The binder covers a patch of aromatic side chains, with acidic groups at its rim, formed by the strands, loops and a neighbouring helix of an Activator of Hsp90 ATPase homologue 1/2-like C-terminal domain-containing protein from Ruaniaceae. All structures and outcomes here are computed, and none has been measured in a laboratory.

Target sequence: MSIDHAVADLDAGTITRTIRIEAPIRTVWTALTSAEHIATWWGHPSEFPDGWRAGSLGHFVWEDHTFPVRIDELEPQSAFALTWGDLDTTALEQSAAATQVRFTLAADGDTTTVTVLETGFDRLDAAARRAAMDENTGGWNTVLDALRDYTAGRATPADLQAVR

Starting minibinder, the first lead: MRRRRFSRRDVLRELRRVAKERGRKMLFILLYAAIDEFFRRVGGLVSAAELARNLERAARRNNFPNIPLEFNLNGVEIRLPGRRRRR

Predicted structure:
């Protein structure tokens, strides 16, 4: 039985989860940092008019609903970080509850360890912080399980499109 | 009540309202998918009871905590019920 659940630190305003994926780091990296793959396994399209790179501004999209997003870090096969803001808020700086998400990857032979860290909840008052963190803790369990399901057993990025 | 059945649009509008309060971003993402799938399957309008069951199932599937979630759809309140085993 796995004990790789997400862990919240309410005082620090942080949520972290570490999982092991039976896939090489290049495969996991591609799944994690491609808008097309993210739309498949995570389930949200994204729009980045200036391209997918550090500093780019864009949106996660659900029909006519969006979250503003900035890509903060994009270090190949190492780290992918973003800041995401409030639902249906045009500019990221207008978000009252923006948080930062950082994925880090480490290779161990033909397997990959993925750690997600979400920070920034400490700006919320205690009741709002608890609610958002409880929900996002459960959410990272779901999201990283989906990433693992999408990538496990795929030896190359081309295998991510194995469905014909 | 005049309206006892709800469209996908009605429900998603209320999800947006609830989720936008206090930055409940993951709530929106995960319940949006569940609601969209539910309406695709039903192909029409749903009752409050059907919606409550779907939302409860989705919350359980996504490991949401037992924090009450209340929708207000044209004056009809829908709560995620029976989740307070923490008395």
């Amino acid at each position: 039985m796995s004990i790789d659940h997400a862990v919240a630190d309410l005082d620090a305003g942080t949520i972290t989860r570490t999982i092991r994926i039976e896939a090489p780091i290049r495969t996991v990296w591609t799944a994690l940092t491609s808008a097309e793959h993210i739309a498949t396994w995570w389930g949200h399209p994204s729009e980045f008019p200036d391209g997918w790179r550090a500093g780019s501004l864009g949106h996660f999209v659900w029909e006519d609903h969006t979250f503003p997003v900035r890509i903060d870090e994009l270090e190949p096969q190492s780290a992918f970080a973003l800041t995401w803001g409030d639902l249906d808020t045009t500019a990221l700086e207008q978000s009252a509850a923006a948080t930062q998400v950082r994925f880090t990857l480490a290779a161990d032979g033909d397997t990959t360890t993925v750690t997600v860290l979400e920070t920034g909840f400490d700006r919320l008052d205690a009741a709002a912080r608890r609610a958002a963190m409880d929900e996002n803790t459960g959410g990272w369990n779901t999201v990283l399980d989906a990433l693992r399901d999408y990538t496990a057993g795929r030896a190359t990025p081309a295998d991510l499109q194995a469905v014909r | 009540m005049r309206r006892r059945r709800f469209s996908r649009r009605d429900v998603l509008r209320e999800l947006r309202r609830v989720a936008k309060e206090r930055g409940r971003k993951m709530l929106f993402i995960l319940l949006y998918a569940a609601i969209d799938e539910f309406f695709r399957r039903v192909g029409g309008l749903v009752s409050a009871a059907e919606l409550a069951r779907n939302l409860e199932r989705a919350a359980r599937r996504n490991n949401f905590p037992n924090i009450p979630l209340e929708f207000n759809l044209n004056g009809v309140e829908i709560r995620l019920p029976g989740r307070r085993r923490r008395r």

The first candidate carries p.Phe64Leu, in a binder loop where phenylalanine only grazes the target's Glu135. Compared with the current lead, it produces tighter predicted binding. Leucine rests against Glu135, and the binder's Asn62 and Asn63 gain hydrogen bonds to the target's Thr142, although its Lys20 loses one to Thr89. The smaller side chain probably lets the loop settle closer. This candidate becomes the lead.

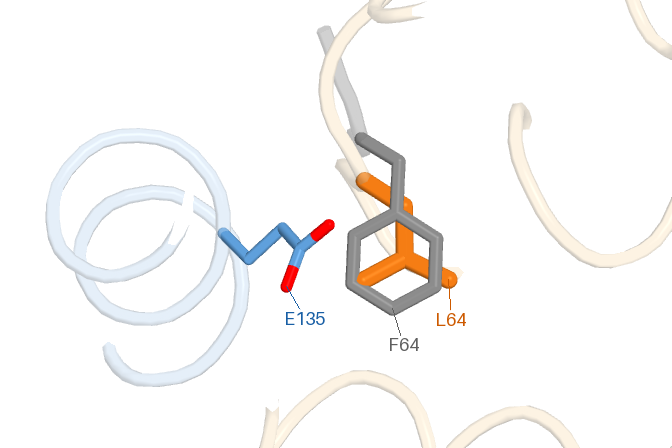
The p.Phe64Leu change beside Glu135, with the old side chain gray, the new one orange and target residues blue. The close-ups each come from a single predicted structure, whose polar contacts are dashed; the text follows the consensus of the predictions, so the two can differ.

The next candidate combines p.Arg16Gln, p.Lys20Tyr and p.Lys25Glu. In the first helix, Arg16 forms a salt bridge with the target's Asp88 and Lys20 bonds to its Leu87 backbone. In the second, Lys25 lies against the target's Phe67 and Trp84 and hydrogen-bonds to Thr99 and the backbones of Trp84 and Ala97. The variant's modelled association is far weaker than the lead's, and no reliable placement emerges. Putting a carboxylate among oxygens that suit lysine is a plausible cause, though the changes cannot be separated.

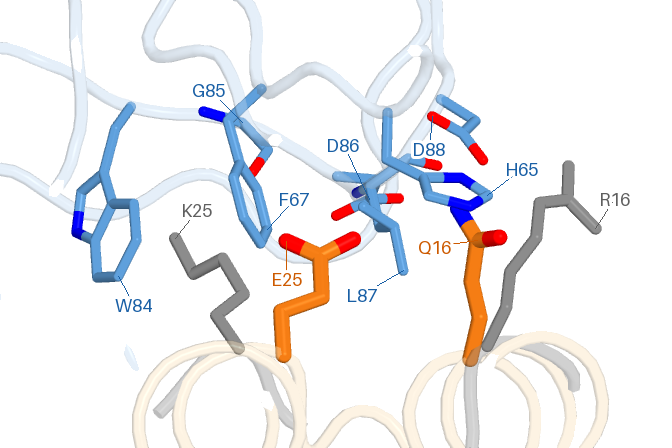
The p.Lys25Glu and p.Arg16Gln changes, laid onto the earlier pose, near the target's Phe67, Trp84 and Asp88.

The pair p.Leu27Asp and p.Phe28Leu alters the second helix, where Leu27 leans on the target's Glu135 and Phe28 nests among its Trp62, His65, Phe67 and Leu87. When both are introduced, predicted binding declines sharply, and the binder's position becomes uncertain. Aspartate may repel Glu135, and leucine may underfill the aromatic site.

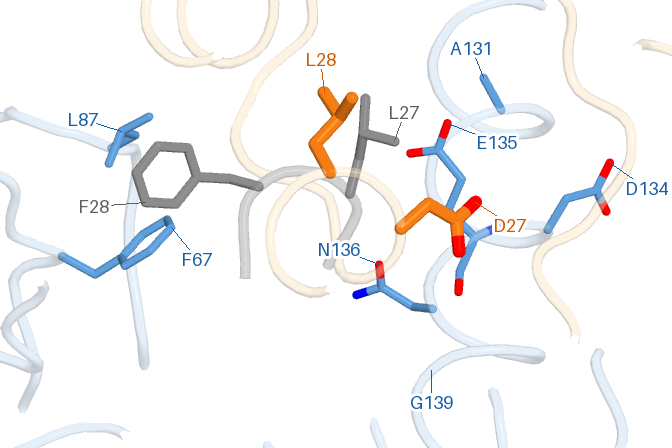
The p.Phe28Leu and p.Leu27Asp changes, laid onto the earlier pose, near the target's Phe67, Leu87 and Glu135.

Another candidate brings together p.Arg16His, p.Lys20His and p.Arg24Tyr. The old residues respectively pair with the target's Asp88, bond to its Leu87 backbone and pair with its Glu135. In silico, affinity improves over the lead. His16 hydrogen-bonds to the target's His65 and Asp88, His20 makes only glancing contact, and Tyr24 lies against Glu135, which now also accepts hydrogen bonds from the backbones of binder residues 25 and 27. That seating of the helix tip may outweigh the lost salt bridges. All three changes are carried forward.

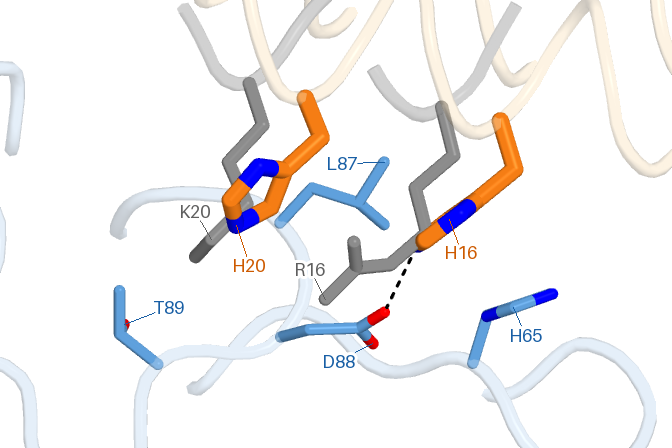
The p.Arg16His and p.Lys20His changes near the target's His65, Leu87 and Asp88.

With p.His16Phe, the binder exchanges the ring that bonds to the target's His65 and Asp88 and touches Leu87. Set against the lead, predicted affinity comes out behind. Phenylalanine meets the target's Trp62 and His65 but cannot hydrogen-bond, which suggests that this rim position needs polar atoms.

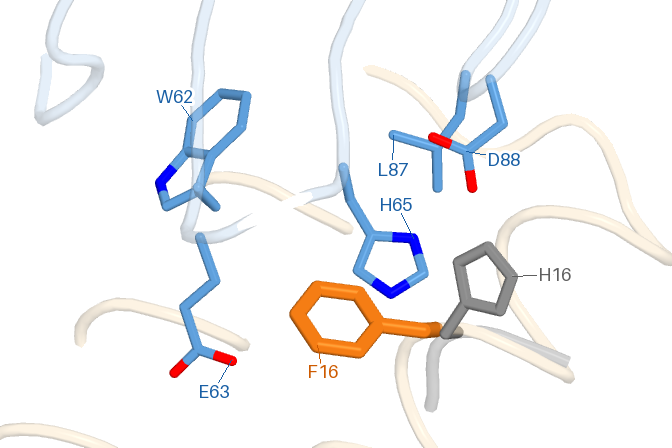
The p.His16Phe change near the target's Trp62, His65 and Asp88.

The change p.Met26Phe concerns a second-helix residue that lies against the target's Asn136, Gly139, Trp140 and Val143. It produces equivalent binding in the model. The ring keeps those neighbours and also reaches Trp42, Trp84 and Glu135, so the pocket apparently has room for it without rewarding the extra contact. The lead keeps methionine.

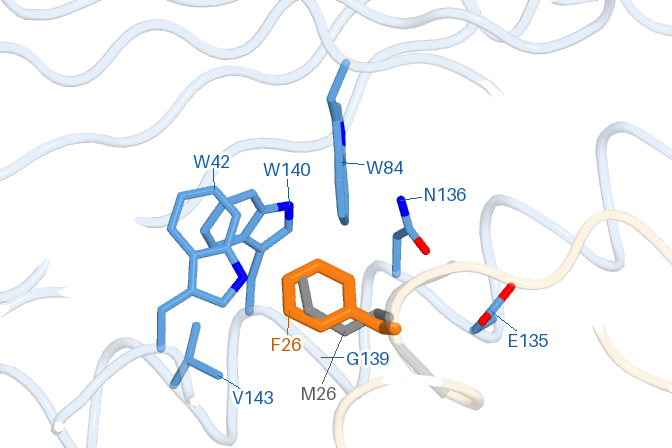
The p.Met26Phe change among the target's Trp42, Trp84, Trp140 and Val143.

Next, p.Met26Phe in the same pocket is paired with p.Tyr24Ser, in the loop where tyrosine covers the target's Glu135. The computed association is weaker than the lead's. Serine hydrogen-bonds to Glu135, but the binder's Leu64 loses touch with that residue. Since Phe26 alone is neutral, the loss of tyrosine's broad surface is the likely cause.

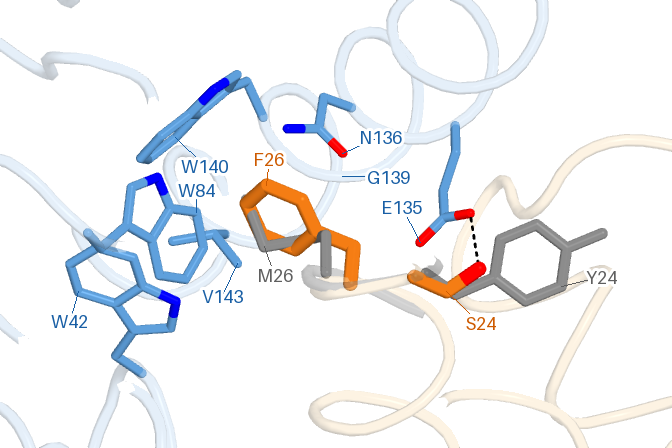
The p.Met26Phe and p.Tyr24Ser changes near the target's Glu135 and Trp140.

The changes p.Lys25Trp and p.Leu27Arg replace the lysine anchored beside the target's Trp84 and a leucine whose backbone bonds to its Glu135. With them, predicted binding declines steeply, and no trustworthy arrangement is found. Tryptophan is probably too bulky for the lysine's site and cannot reproduce its hydrogen bonds, although arginine may share the blame.

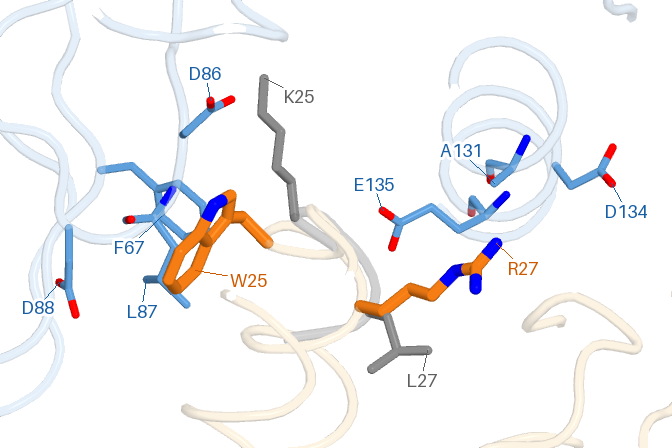
The p.Lys25Trp and p.Leu27Arg changes, laid onto the earlier pose, near the target's Phe67, Leu87 and Glu135.

A further candidate joins p.Met26Phe, beside the target's Trp140, with p.Ala33Pro and p.Glu37Asn, at second-helix positions that have no lasting target contact. In silico, its affinity is on par with the lead. Phe26 fills the pocket as before, Pro33 touches the target's Arg164, Asn37 bonds to its Gln161, and the binder's Arg61 bonds to the backbone of the target's tail. Strain from a proline within the helix may offset these gains. The lead is unchanged.

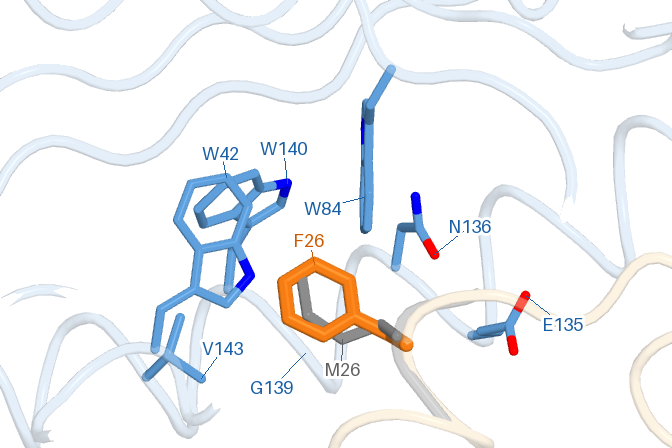
The p.Met26Phe change near the target's Trp42, Trp84 and Trp140.

The change p.Glu37Asn, where glutamate has no steady partner, also appears with p.His20Lys, where histidine brushes the target's Leu87 and Asp88. Predicted affinity comes out ahead of the lead. Lys20 remains peripheral, while Asn37 hydrogen-bonds to the side chain and backbone of the target's Gln161, and the binder's Leu30 meets Arg164. A hold on the tail may help, as may a positive charge near Asp88, but neither change is tested alone. This candidate becomes the lead.

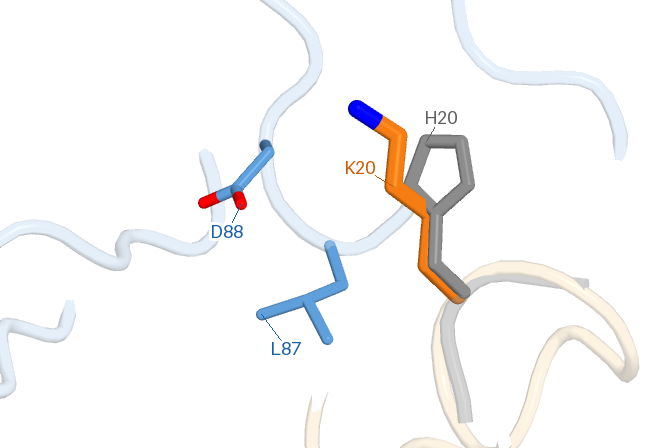
The p.His20Lys change beside the target's Leu87 and Asp88.

The pair p.Lys25Gln and p.Leu27Ser replaces the lysine bonded to the target's Trp84, Ala97 and Thr99 and the leucine resting on its Glu135. It produces far looser predicted binding than the lead, with no dependable docking position. Glutamine is polar but shorter and uncharged, so the site may need lysine's reach and charge, though the loss of leucine could also matter.

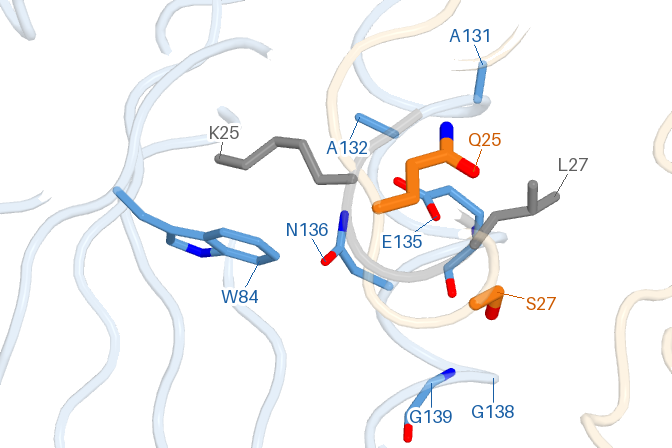
The p.Lys25Gln and p.Leu27Ser changes, laid onto the earlier pose, near the target's Trp84 and Glu135.

In the combination p.Lys20Ala, p.Tyr24Leu and p.Phe28Val, the outgoing residues respectively skim the target's Leu87 and Asp88, cover its Glu135 and fill the site around its Phe67. The modelled association is much weaker than the lead's. Ala20 still skims Leu87 and Leu24 still meets Glu135, but Val28 reaches only Trp62 and Phe67, losing His65 and Leu87. An underfilled aromatic site is a reasonable, though unisolated, explanation.

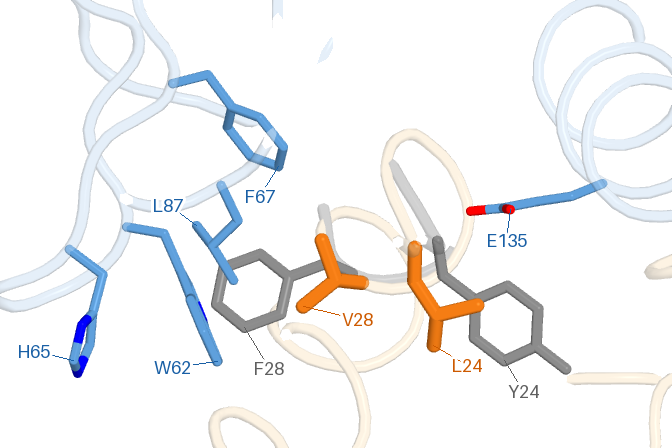
The p.Phe28Val and p.Tyr24Leu changes near the target's Trp62, Phe67 and Glu135.

The change p.Ala58Tyr falls in the third helix, where alanine has no persistent target contact. When it is introduced, predicted binding declines greatly. Tyrosine scarcely reaches the target's Thr142, while the binder's Lys25, Ile29 and Leu30 lose contacts with Thr99, Trp42 and Arg164, respectively. The added bulk may shift how the helices sit.

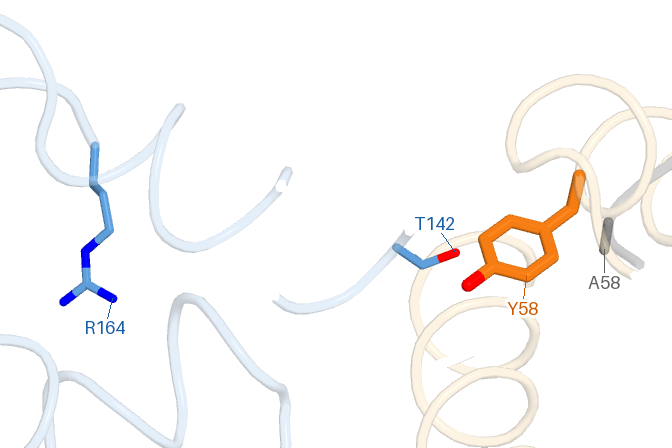
The p.Ala58Tyr change near the target's Thr142 and Arg164.

The next pair is p.Ala19Val, at a first-helix residue just touching the target's Leu87, and p.Met26Tyr, in the pocket lined by its Trp42 and Trp140. In silico, affinity falls far below the lead's. Val19 presses on Leu87 and Tyr26 occupies the pocket without meeting Trp42, while contacts with the target's Gln161 and Arg164 are lost. Because phenylalanine is tolerated here, burial of the tyrosine hydroxyl is suspect, but valine cannot be excluded.

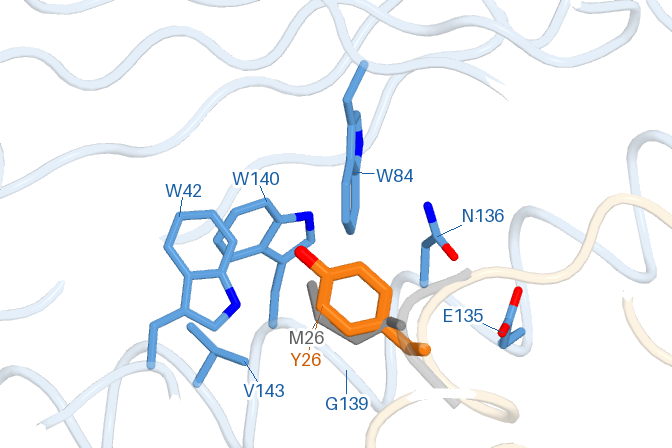
The p.Met26Tyr change among the target's Trp42, Trp84 and Trp140.

With p.Tyr32Arg and p.Ala34Lys, the second helix exchanges a ring lying on the target's Trp62 and an alanine at the edge of its Arg164. Predicted affinity comes out far behind the lead. Arg32 still meets Trp62, Lys34 finds no stable partner, and the binder's Leu30, Ala33 and Arg61 lose contacts with the tail. Added positive charge may repel Arg164.

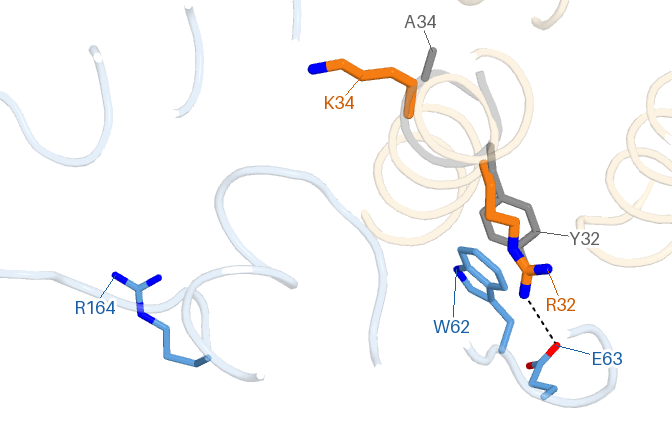
The p.Tyr32Arg and p.Ala34Lys changes near the target's Trp62, Glu63 and Arg164.

The change p.Asn62Trp affects a third-helix residue that touches the target's Thr142 and bonds to it through the backbone. It produces much looser predicted binding than the lead. Tryptophan retains both interactions, but contacts with the target's Gln161 and Arg164 are lost, suggesting that the large ring crowds out the tail.

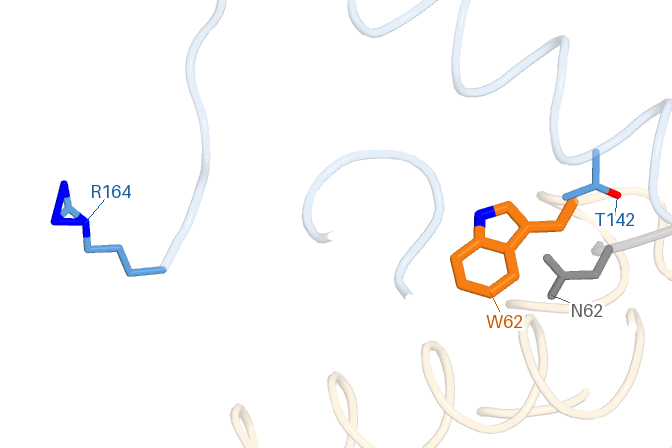
The p.Asn62Trp change near the target's Thr142 and Arg164.

The combination p.Leu27Met, p.Arg61Lys and p.Asn63Thr replaces residues that respectively rest on the target's Glu135, bond to the backbones of its Val163 and Arg164, and bond to its Thr142. The computed association is weaker than the lead's. Met27 preserves leucine's contacts, but Lys61 holds nothing steadily and Thr63 hardly reaches Thr142. The lost hydrogen bonds probably explain the decline.

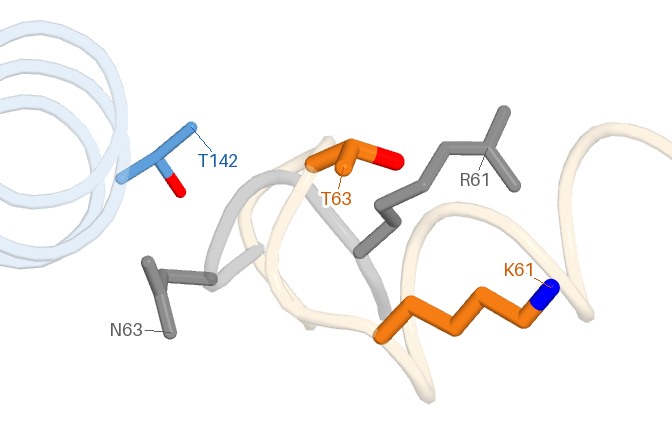
The p.Asn63Thr and p.Arg61Lys changes near the target's Thr142, with the old binder laid onto the new pose.

The best design overall is therefore the lead established by p.His20Lys and p.Glu37Asn. With Lys20 restored, it differs from the start by p.Arg16His, p.Arg24Tyr, p.Glu37Asn and p.Phe64Leu. It is predicted to bind far better than the start, through a confidently modelled interface.

Final sequence: MRRRRFSRRDVLRELHRVAKERGYKMLFILLYAAIDNFFRRVGGLVSAAELARNLERAARRNNLPNIPLEFNLNGVEIRLPGRRRRR

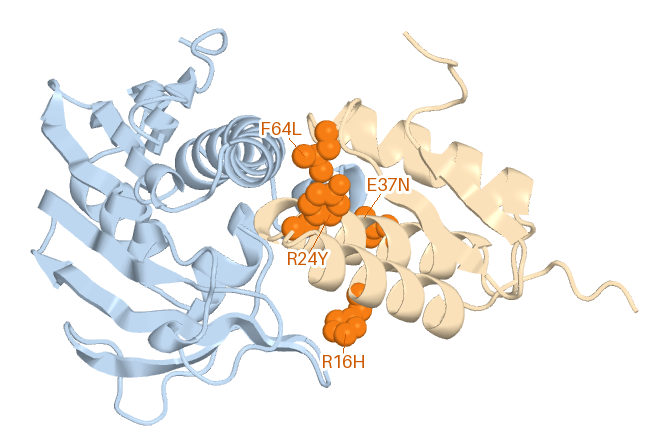
The final complex, with the target pale blue, the binder pale orange and side chains that differ from the start as orange spheres.

For this target, the predictions favor an interface centred on the beginning of the binder's second helix. They favor lysine at position 25 to reach the oxygens of the target's Trp84, Ala97 and Thr99, methionine or phenylalanine at 26 beside its Trp140, and phenylalanine at 28, with Ile29 and Tyr32, against the aromatic patch around its Trp62. The evidence for 25, 28 and 32 comes from combined changes, and 29 is never varied.

Around that core, they favor a hydrogen-bonding residue such as histidine at 16, and the binder's Tyr24, Leu27 and Leu64 against the target's Glu135. The binder's Asn63 holds the target's Thr142, while its Asn37 and Arg61 hold the tail. The predictions disfavor replacing Lys25, shrinking residues 24 or 28, and placing large rings at 58 or 62, and more tentatively a hydroxyl in the pocket at 26, an acid at 27 or added positive charge near the target's Arg164.